# Mutating an antibody Fv against 4-carboxymuconolactone decarboxylase

The starting design was an antibody Fv modelled against a bacterial 4-carboxymuconolactone decarboxylase, possibly a single domain of the enzyme.

Target sequence: MTDSPLRVKGREMRRKLVGKAYADRLDKEVYDDPVMEKFGELTQEMLFGTLWSRPGIDLKTRTLVCVVSDTATGRFPELKVHIRFARNHGWTEDELVEVLLHLLGYLGAPLVREALIAAREVFAELHAESGDTPK

Starting Fv: VH: EVQLVESGGGLVQPGGSLRLSCAASGFKVEFNQLSWVRQAPGKGLEWVSLILPGGETSYADSVKGRFIISRDNSKNTLYLQMNSLRAEDTAVYYCARLNSNGYMAVWGQGTTVTVSS VL: DIQLTQSPSFLSASVGDRVTITCRASQGILSKLAWYQQKPGKAPKLLIYGASNLQSGVPSRFSGSGSGTEFKLTISSLQPEDFATYYCQQHYDSKSTTFGQGTRLEIK

Co-folded model of the target and the binder:
Amino acid sequence: MTDSPLRVKGREMRRKLVGKAYADRLDKEVYDDPVMEKFGELTQEMLFGTLWSRPGIDLKTRTLVCVVSDTATGRFPELKVHIRFARNHGWTEDELVEVLLHLLGYLGAPLVREALIAAREVFAELHAESGDTPK
Amino acid sequence: EVQLVESGGGLVQPGGSLRLSCAASGFKVEFNQLSWVRQAPGKGLEWVSLILPGGETSYADSVKGRFIISRDNSKNTLYLQMNSLRAEDTAVYYCARLNSNGYMAVWGQGTTVTVSS
Amino acid sequence: DIQLTQSPSFLSASVGDRVTITCRASQGILSKLAWYQQKPGKAPKLLIYGASNLQSGVPSRFSGSGSGTEFKLTISSLQPEDFATYYCQQHYDSKSTTFGQGTRLEIK
Repeated sequence: MTDSPLRVKGREMRRKLVGKAYADRLDKEVYDDPVMEKFGELTQEMLFGTLWSRPGIDLKTRTLVCVVSDTATGRFPELKVHIRFARNHGWTEDELVEVLLHLLGYLGAPLVREALIAAREVFAELHAESGDTPK
Repeated sequence: EVQLVESGGGLVQPGGSLRLSCAASGFKVEFNQLSWVRQAPGKGLEWVSLILPGGETSYADSVKGRFIISRDNSKNTLYLQMNSLRAEDTAVYYCARLNSNGYMAVWGQGTTVTVSS
Repeated sequence: DIQLTQSPSFLSASVGDRVTITCRASQGILSKLAWYQQKPGKAPKLLIYGASNLQSGVPSRFSGSGSGTEFKLTISSLQPEDFATYYCQQHYDSKSTTFGQGTRLEIK
């Protein structure tokens, strides 16, 4: 396999952001498709290999930018992905709730309500993935 | 049940190395924030290192450059590689799991490291 | 690094007394402070999180207060089993945490 250096860097960053196991699942269930493979190649190079790899601000801050942007534009499926990034890179659940509540004053209740619902779903998904033994 | 069990402590000479292990059960290390905390005899708790679920690591200044935190997700185990050991590294070493808001709710029993000539 | 300074370092008190331990941070940390109890030979036990929230299973005589730079742990009626060392801990920065130096509480 002769992926470009930028593609290799992008794949590594994406796995770091979303987590190896989650990335492997997406690769198998979503990106193992001729159309989605093209999208995956471009985004691994352009976003993860280039944009997310820039110095300037840290990963924790970059994840916050995405959470706020997704909320403001009503992109709740993408918000769930970026909340996972945030949780993996240092944002606590309480902090993320405070971020979303703060947006009430700027985006209004309908967007914030849907964002909080999305956050609750991701928090539950992450707890389940933690593998805590029942009882 | 959620448990953390440390091992690998012992007696080592200054300048030597040890690797501590923390076996986790009841949860997956890959998805959790984990930390090493130490306590010198008769002294208080000192944070040593942590690892985020995304794999980023950080260290107290006193161990930076000498200690390496890592994990093996397939063995569900956290490690602390301690190099260039000094007498002041003598302590009980605990591993701890941080909850979703960053507080250490689960602790292991500790493993003792003694650094002396 | 955010430094946490506890006062007093040592406290002797009688069963039934109300005791207060103070933790001061070198900078504002909002309410991102926890209190731990450690008995000799044992691992620390979380008592209070988020400055004022009682951890499950901890007796109600324990309470926490404060925000910003000054925090207090209060035991409203000291019991013999409360003989221990108490530590505050901050997690304001996601890549850093620190503990106070500890307060040893002895029962008269």

Binder residues are labelled HC (heavy chain) or LC (light chain), and unlabelled residues belong to the target. Numbering is sequential along each chain and follows no antibody scheme. Every structure and effect here came from comparing computed models, and none was measured.

The Fv sat on a patch of helices and adjoining loops. In CDR-H1, HC Lys28 and HC Glu30 hydrogen-bonded to the backbones of Ser130 and Ala21, respectively, while HC Phe31 rested against Glu129 and Ser130. In CDR-H2, HC Leu52 lay over His89 and Gly90, HC Pro53 touched Asn88, HC Gly54 bonded backbone to backbone with Asn88, and HC Glu56 hydrogen-bonded to His89. In CDR-H3, HC Ser100 and HC Asn101 bonded to the acidic pair Glu93 and Asp94. LC Lys32 formed a salt bridge with Glu95, and LC Ser94 touched Lys60 and Gly90.

Each variant was built on the best design so far, the incumbent, and compared with it.

## 1. HC M104I

HC M104I seemed to diminish predicted affinity. HC Met104, in CDR-H3, had no consistent contact with the target, yet the isoleucine variant could not be placed with confidence. Contacts did not explain this, though a β-branched side chain may have disturbed the base of the loop. The starting design remained the incumbent.

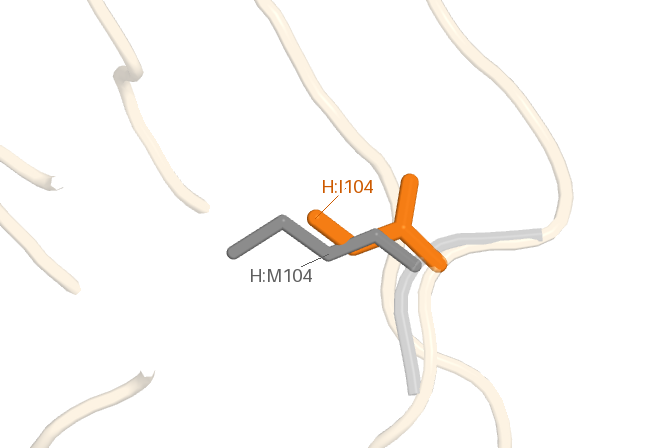
Close-up of HC M104I, with the old side chain in gray and the new one in orange; target residues, blue in these close-ups, are too distant to be drawn here. Here and below, any dashes link polar atoms that lie close in one sampled model; the text follows the consensus of the predictions, so the two can differ.

## 2. HC S100T

The HC S100T variant was predicted to leave the Fv better able to bind the target. In CDR-H3, the serine had packed against Glu93 and bonded to it through both backbone and side chain. Threonine preserved all of this and also reached Arg87. It retains a hydroxyl while adding a methyl group, which plausibly supplied extra packing without sacrificing the polar contact. This variant became the incumbent.

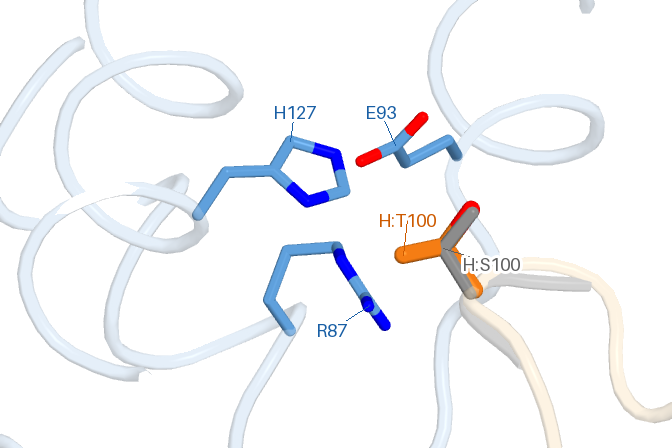
HC S100T with target residues Arg87, Glu93 and His127.

## 3. HC F31H and HC R97N

Against the target, the variant with HC F31H and HC R97N performed worse than the incumbent in the predictions. In CDR-H1, histidine lay against Glu129 and Ser130 as phenylalanine had. In CDR-H3, the short, neutral asparagine could not replace the salt bridge from HC Arg97 to Asp132. The HC Asn32 hydrogen bond to Ser130 and the LC Ser94 contact with Lys60 also disappeared. The missing charge pair was a plausible cause, but neither mutation was tested alone, and both were dropped.

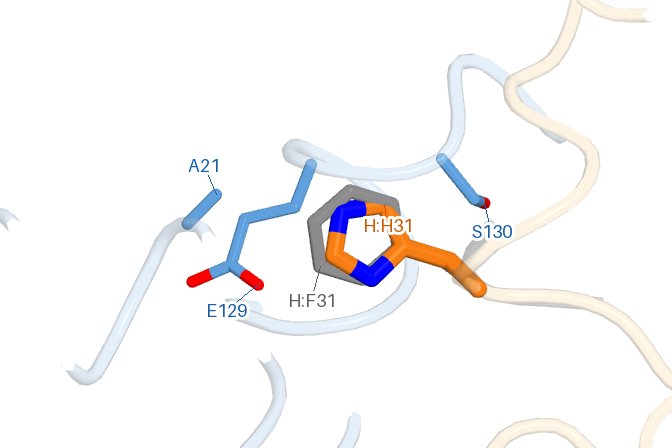
HC F31H with target residues Ala21, Glu129 and Ser130.

## 4. HC G102R

HC G102R was annotated as strongly affinity-reducing in the model. The CDR-H3 glycine had only grazed Thr92. Arginine packed against it, bonded to the Gly90 backbone and formed a salt bridge with Glu95, but it also brought positive charge close to Lys60.

Elsewhere, LC Lys95 gained a salt bridge with Asp58, while LC Lys32 lost its hold on Glu95 and HC Asn32 lost its bond to Ser130. In this background, arginine may have taken Glu95 from an existing partner, so its new contacts came at a price. The incumbent stood.

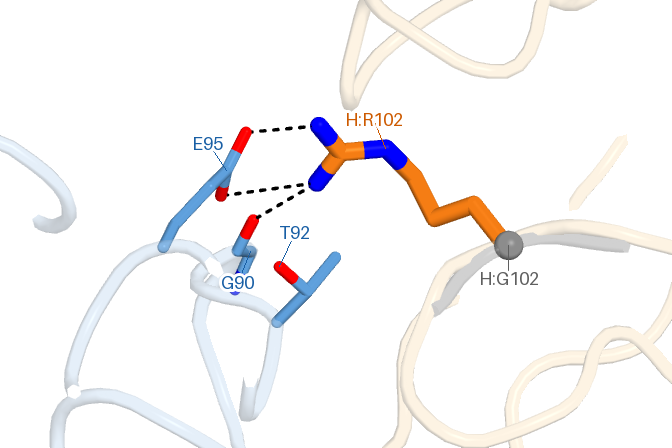
HC G102R with target residues Gly90, Thr92 and Glu95.

## 5. HC G54L and HC E56H

Under HC G54L and HC E56H, predicted affinity went down sharply. Both sites lay in CDR-H2, where the glycine had bonded to the Asn88 backbone and the glutamate had packed against and hydrogen-bonded to His89. The variant had no reliable binding pose. Leucine may have crowded a close backbone approach, or histidine may have been a poor substitute for the carboxylate. Neither mutation was kept.

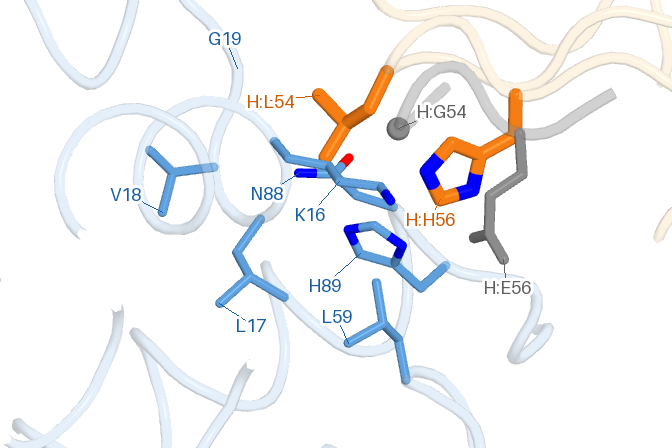
HC G54L and HC E56H with nearby target residues, including Lys16, Asn88 and His89.

## 6. HC F27Q

HC F27Q seemed to weaken modelled binding. The CDR-H1 phenylalanine had only brushed Ser130, Gly131 and Asp132, and glutamine brushed Ser130 alone. The clearer losses were nearby, as HC Lys28 stopped packing against Ser130 and HC Asn32 lost its hydrogen bond to it. This suggested that the ring helped shape the loop so that its neighbours could reach the target. The phenylalanine stayed.

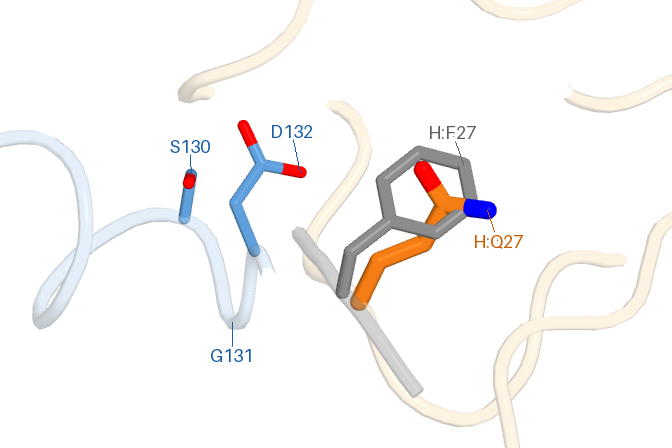
HC F27Q with target residues Ser130, Gly131 and Asp132.

## 7. HC L52S

The HC L52S variant was expected to leave the Fv much less able to bind. HC Leu52, in CDR-H2, had packed against His89, and with serine the model found no convincing placement for the Fv. A small polar side chain probably could not provide the nonpolar surface that leucine offered the histidine ring. The incumbent was retained.

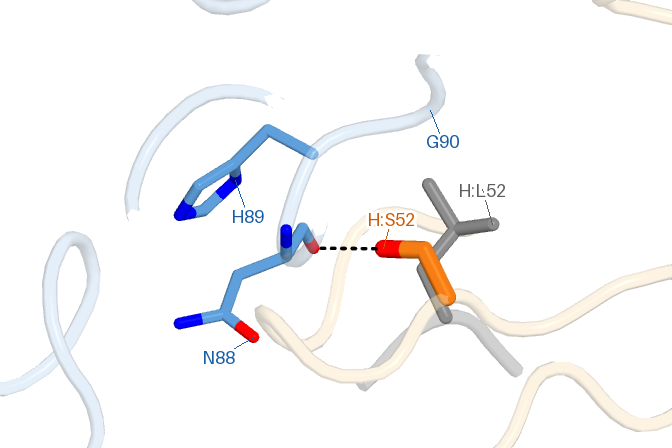
HC L52S with target residues Asn88, His89 and Gly90.

## 8. HC K28F and HC L52Y

In the predictions, the variant with HC K28F and HC L52Y performed far worse than the incumbent. The CDR-H1 lysine had packed against Ser130 and bonded to its backbone, while the CDR-H2 leucine had covered His89. With rigid aromatic rings at both sites, no dependable pose emerged. Either ring might have fitted poorly, and this pair could not show which. Both mutations were discarded.

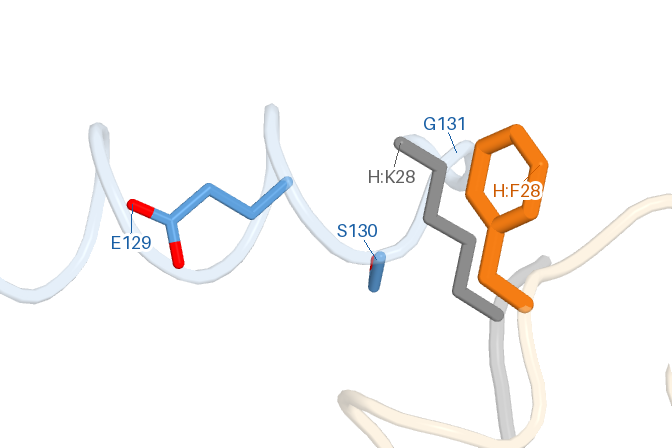
HC K28F with target residues Glu129, Ser130 and Gly131.

## 9. HC F31H and HC L52N

The computed annotation for HC F31H with HC L52N was strongly affinity-reducing. The mutations put polar side chains where phenylalanine had met Glu129 and Ser130 and leucine had met His89, and the resulting pose was too uncertain to read. HC His31 had kept its packing in variant 3, whereas a polar residue at HC position 52 had been costly in variant 7. Suspicion therefore fell on the asparagine, without proof. The incumbent was unchanged.

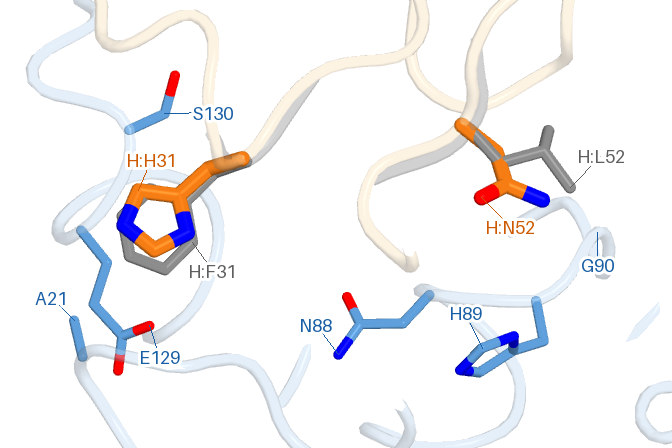
HC F31H and HC L52N with target residues Ala21, Asn88, His89, Gly90, Glu129 and Ser130.

## 10. HC F31I and HC G54T

Under HC F31I and HC G54T, expected affinity fell steeply. Isoleucine replaced the flat ring that lay against Glu129 and Ser130, and threonine replaced the glycine bonded to Asn88. The variant did not settle into a trustworthy pose. Glycine can adopt backbone angles that other residues resist, which would fit both this result and variant 5, although a second mutation was present each time. Neither change was carried forward.

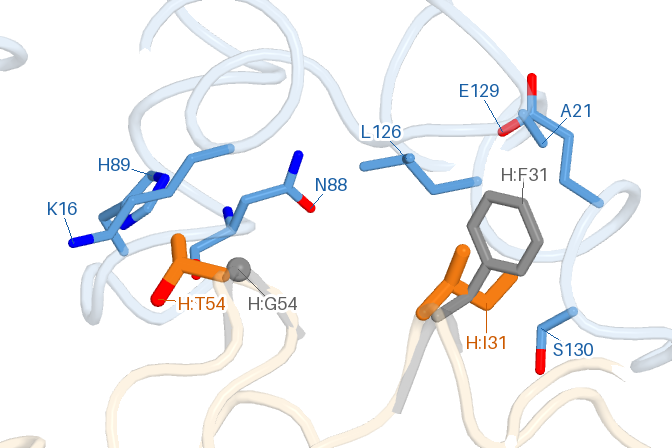
HC G54T and HC F31I, laid onto the earlier design's pose, with target residues including Ala21, Asn88, His89, Glu129 and Ser130.

## 11. HC P53I and LC H91L

HC P53I with LC H91L seemed to enhance predicted affinity. In CDR-H2, isoleucine packed against Asn88 as proline had, while LC position 91, in CDR-L3, made no lasting target contact with either side chain. HC Thr100 actually lost its contact with Arg87, and LC Ser94 came away from Lys60 and Gly90.

The contacts thus offered no explanation for the gain. Releasing the proline's backbone constraint or improving packing within the Fv might have helped, but neither mutation could be credited alone. Both entered the new incumbent.

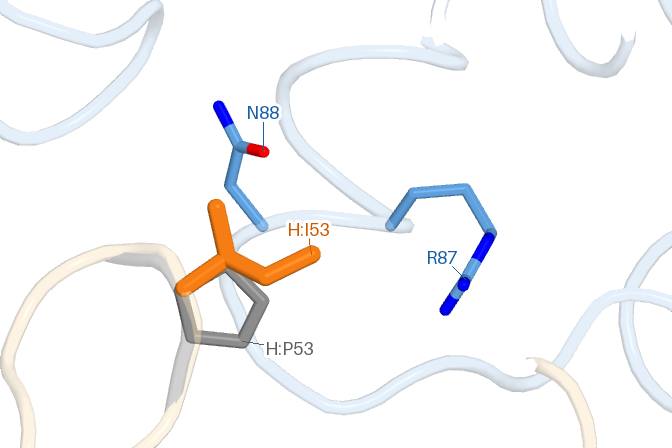
HC P53I with target residues Arg87 and Asn88.

## 12. HC L52N and HC E56Y

The variant with HC L52N and HC E56Y was predicted to be much less able to bind the target. Both original CDR-H2 side chains had engaged His89, leucine by packing and glutamate by packing and hydrogen bonding. Replacing them together left no credible pose, consistent with His89 being an important attachment point. The incumbent stayed in place.

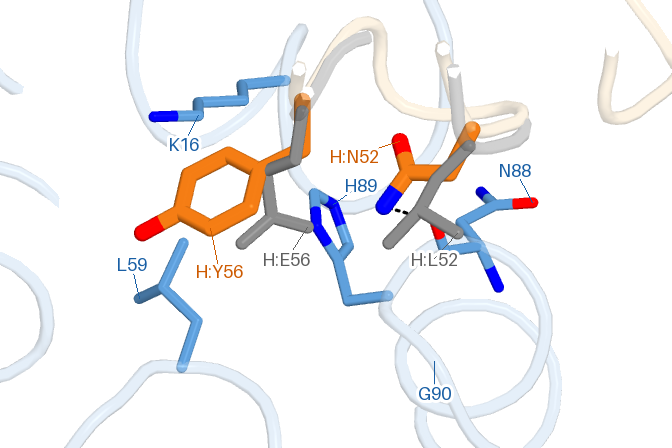
HC L52N and HC E56Y with target residues Lys16, Leu59, Asn88, His89 and Gly90.

## 13. HC T100S and HC G102N

Against the target, the variant with HC T100S and HC G102N was computed to outperform the incumbent. Serine, the original residue at HC position 100, kept the same bonds and packing with Glu93. Further along CDR-H3, asparagine turned the glycine's glancing contact with Thr92 into packing, without adding charge near Lys60.

HC Asn32 gained packing and a hydrogen bond to the backbone of Ser130. Meanwhile, HC Lys28 lost its backbone bond to Ser130, HC Asn101 stopped packing on Thr92, and LC Lys32 stopped packing on Glu95. The new asparagine may have suited its space well, but its effect was not separated from the reversion. This variant became the incumbent.

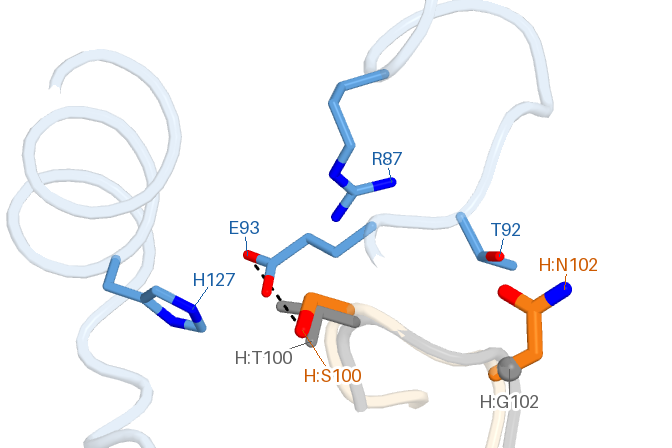
HC T100S and HC G102N with target residues Arg87, Thr92, Glu93 and His127.

## 14. HC F27W and HC S100I

HC F27W with HC S100I was annotated as greatly reducing predicted affinity. In CDR-H1, tryptophan merely skimmed Ser130 and Gly131, little more than phenylalanine had. In CDR-H3, isoleucine packed against Glu93 and His127, but both the side-chain and backbone hydrogen bonds to Glu93 vanished. New contacts from HC Asn101 to Thr92 and renewed LC Lys32 packing on Glu95 did not compensate.

Since serine and threonine had both served here, the missing hydroxyl was a likely cause, though the bulky tryptophan may have contributed. Both mutations were dropped.

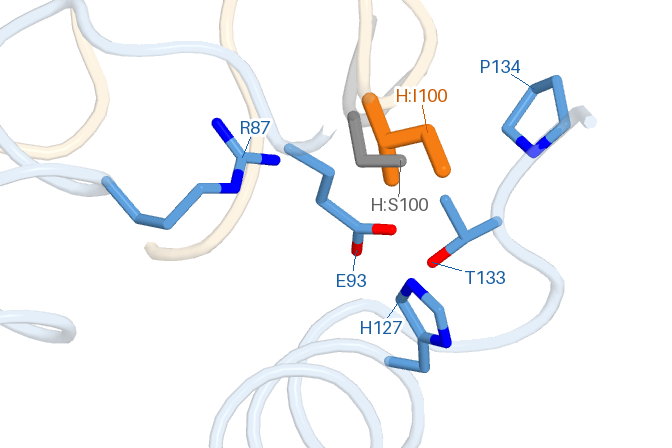
HC S100I with target residues Arg87, Glu93, His127, Thr133 and Pro134.

## 15. HC L52Y

Under HC L52Y alone, modelled affinity went down. This time a pose was retained, with tyrosine lying against Gly90 instead of leucine's partner, His89. HC Phe31 gained packing on Ser130 and HC Glu56 on Lys16, but these did not make up the difference. Together with the serine and asparagine variants, this suggested that the site needed leucine's shape as well as nonpolar surface. The leucine was kept.

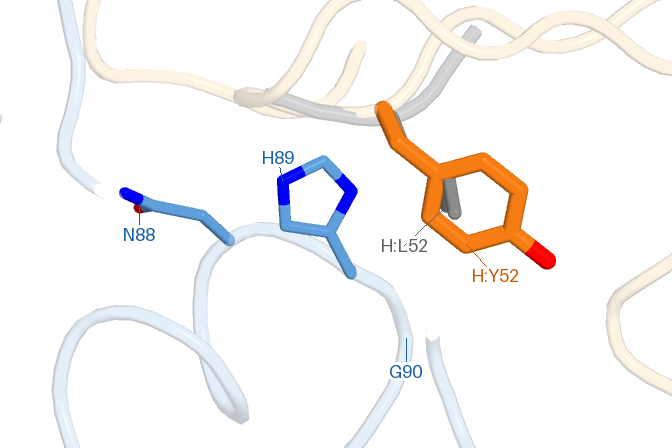
HC L52Y with target residues Asn88, His89 and Gly90.

## 16. HC N102R and LC A51V

HC N102R with LC A51V seemed to leave predicted affinity about intact. Arginine kept the asparagine's packing on Thr92 and, as in variant 4, bonded to the Gly90 backbone, paired with Glu95 and approached the like charge of Lys60. LC position 51, in CDR-L2, had no consistent target contact before or after.

This time LC Lys32 kept its salt bridge and regained packing on Glu95, while HC Glu56 touched Lys16 and LC Ser94 touched Lys60. Sharing Glu95 might explain the milder outcome, but the background and the added valine also differed from variant 4. The incumbent was not replaced.

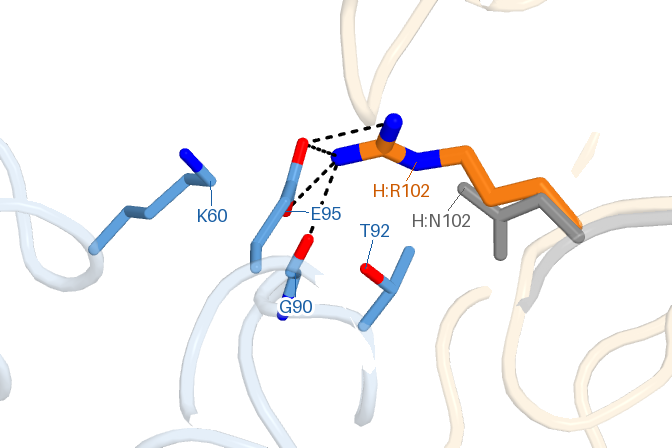
HC N102R with target residues Lys60, Gly90, Thr92 and Glu95.

## 17. LC Y49N

The LC Y49N variant was predicted to be about as able to bind as the incumbent. The framework tyrosine had hydrogen-bonded to Lys135, whereas the shorter asparagine made no stable contact. HC Glu56 gained packing on Lys16. Lys135 was the last residue of the target sequence and probably mobile, so a bond to it may have been worth little. The incumbent kept its tyrosine.

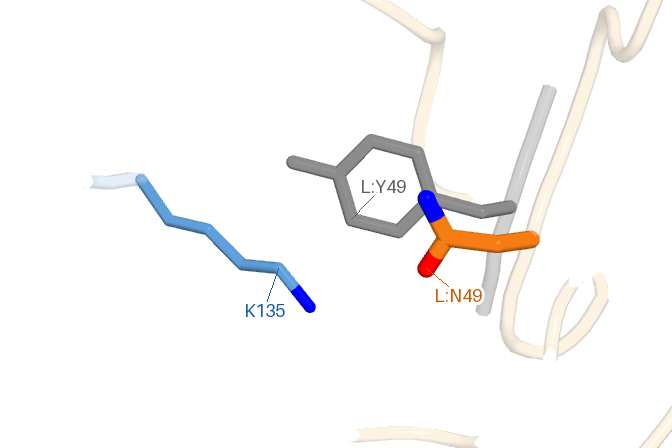
LC Y49N with target residue Lys135.

## The final design

The best design overall was variant 13, which differed from the start by HC P53I, HC G102N and LC H91L, with HC position 100 back at serine. It was predicted to bind far better than the starting Fv, although its interface was modelled with only moderate confidence.

Final Fv: VH: EVQLVESGGGLVQPGGSLRLSCAASGFKVEFNQLSWVRQAPGKGLEWVSLILIGGETSYADSVKGRFIISRDNSKNTLYLQMNSLRAEDTAVYYCARLNSNNYMAVWGQGTTVTVSS VL: DIQLTQSPSFLSASVGDRVTITCRASQGILSKLAWYQQKPGKAPKLLIYGASNLQSGVPSRFSGSGSGTEFKLTISSLQPEDFATYYCQQLYDSKSTTFGQGTRLEIK

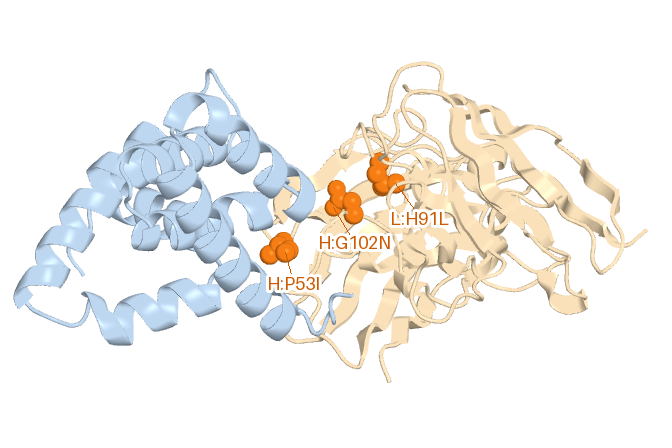
The whole final complex, with the target in pale blue, the binder in pale orange and the side chains that differ from the start as orange spheres.

## What the predictions favored for this target

The interface centred on the target stretch from Asn88 to Glu95. In CDR-H2, the predictions favored leucine at HC position 52 against His89, over either small polar residues or tyrosine. They also supported keeping HC Gly54 for the backbone bond to Asn88 and HC Glu56 for His89, though those sites were only changed in pairs. Isoleucine suited HC position 53.

In CDR-H3, the favored side chains were compact and polar: serine or threonine at HC position 100 for Glu93, the untouched HC Asn101 for Asp94, and asparagine at HC position 102 against Thr92. Around this core, the final model paired HC Arg97 with Asp132, LC Lys32 with Glu95 and LC Lys95 with Asp58. HC Phe31 lay against Ala21 and Glu129, and HC Asn32 bonded to Ser130, while the LC Tyr49 bond to Lys135 appeared dispensable.

The predictions argued against trading the Glu93 hydrogen bonds for hydrophobic bulk, and showed no benefit from an arginine beside Lys60. They also favored leaving HC Phe27 and HC Met104 in place, since these residues, with little or no target contact, may support the loops that make the interface.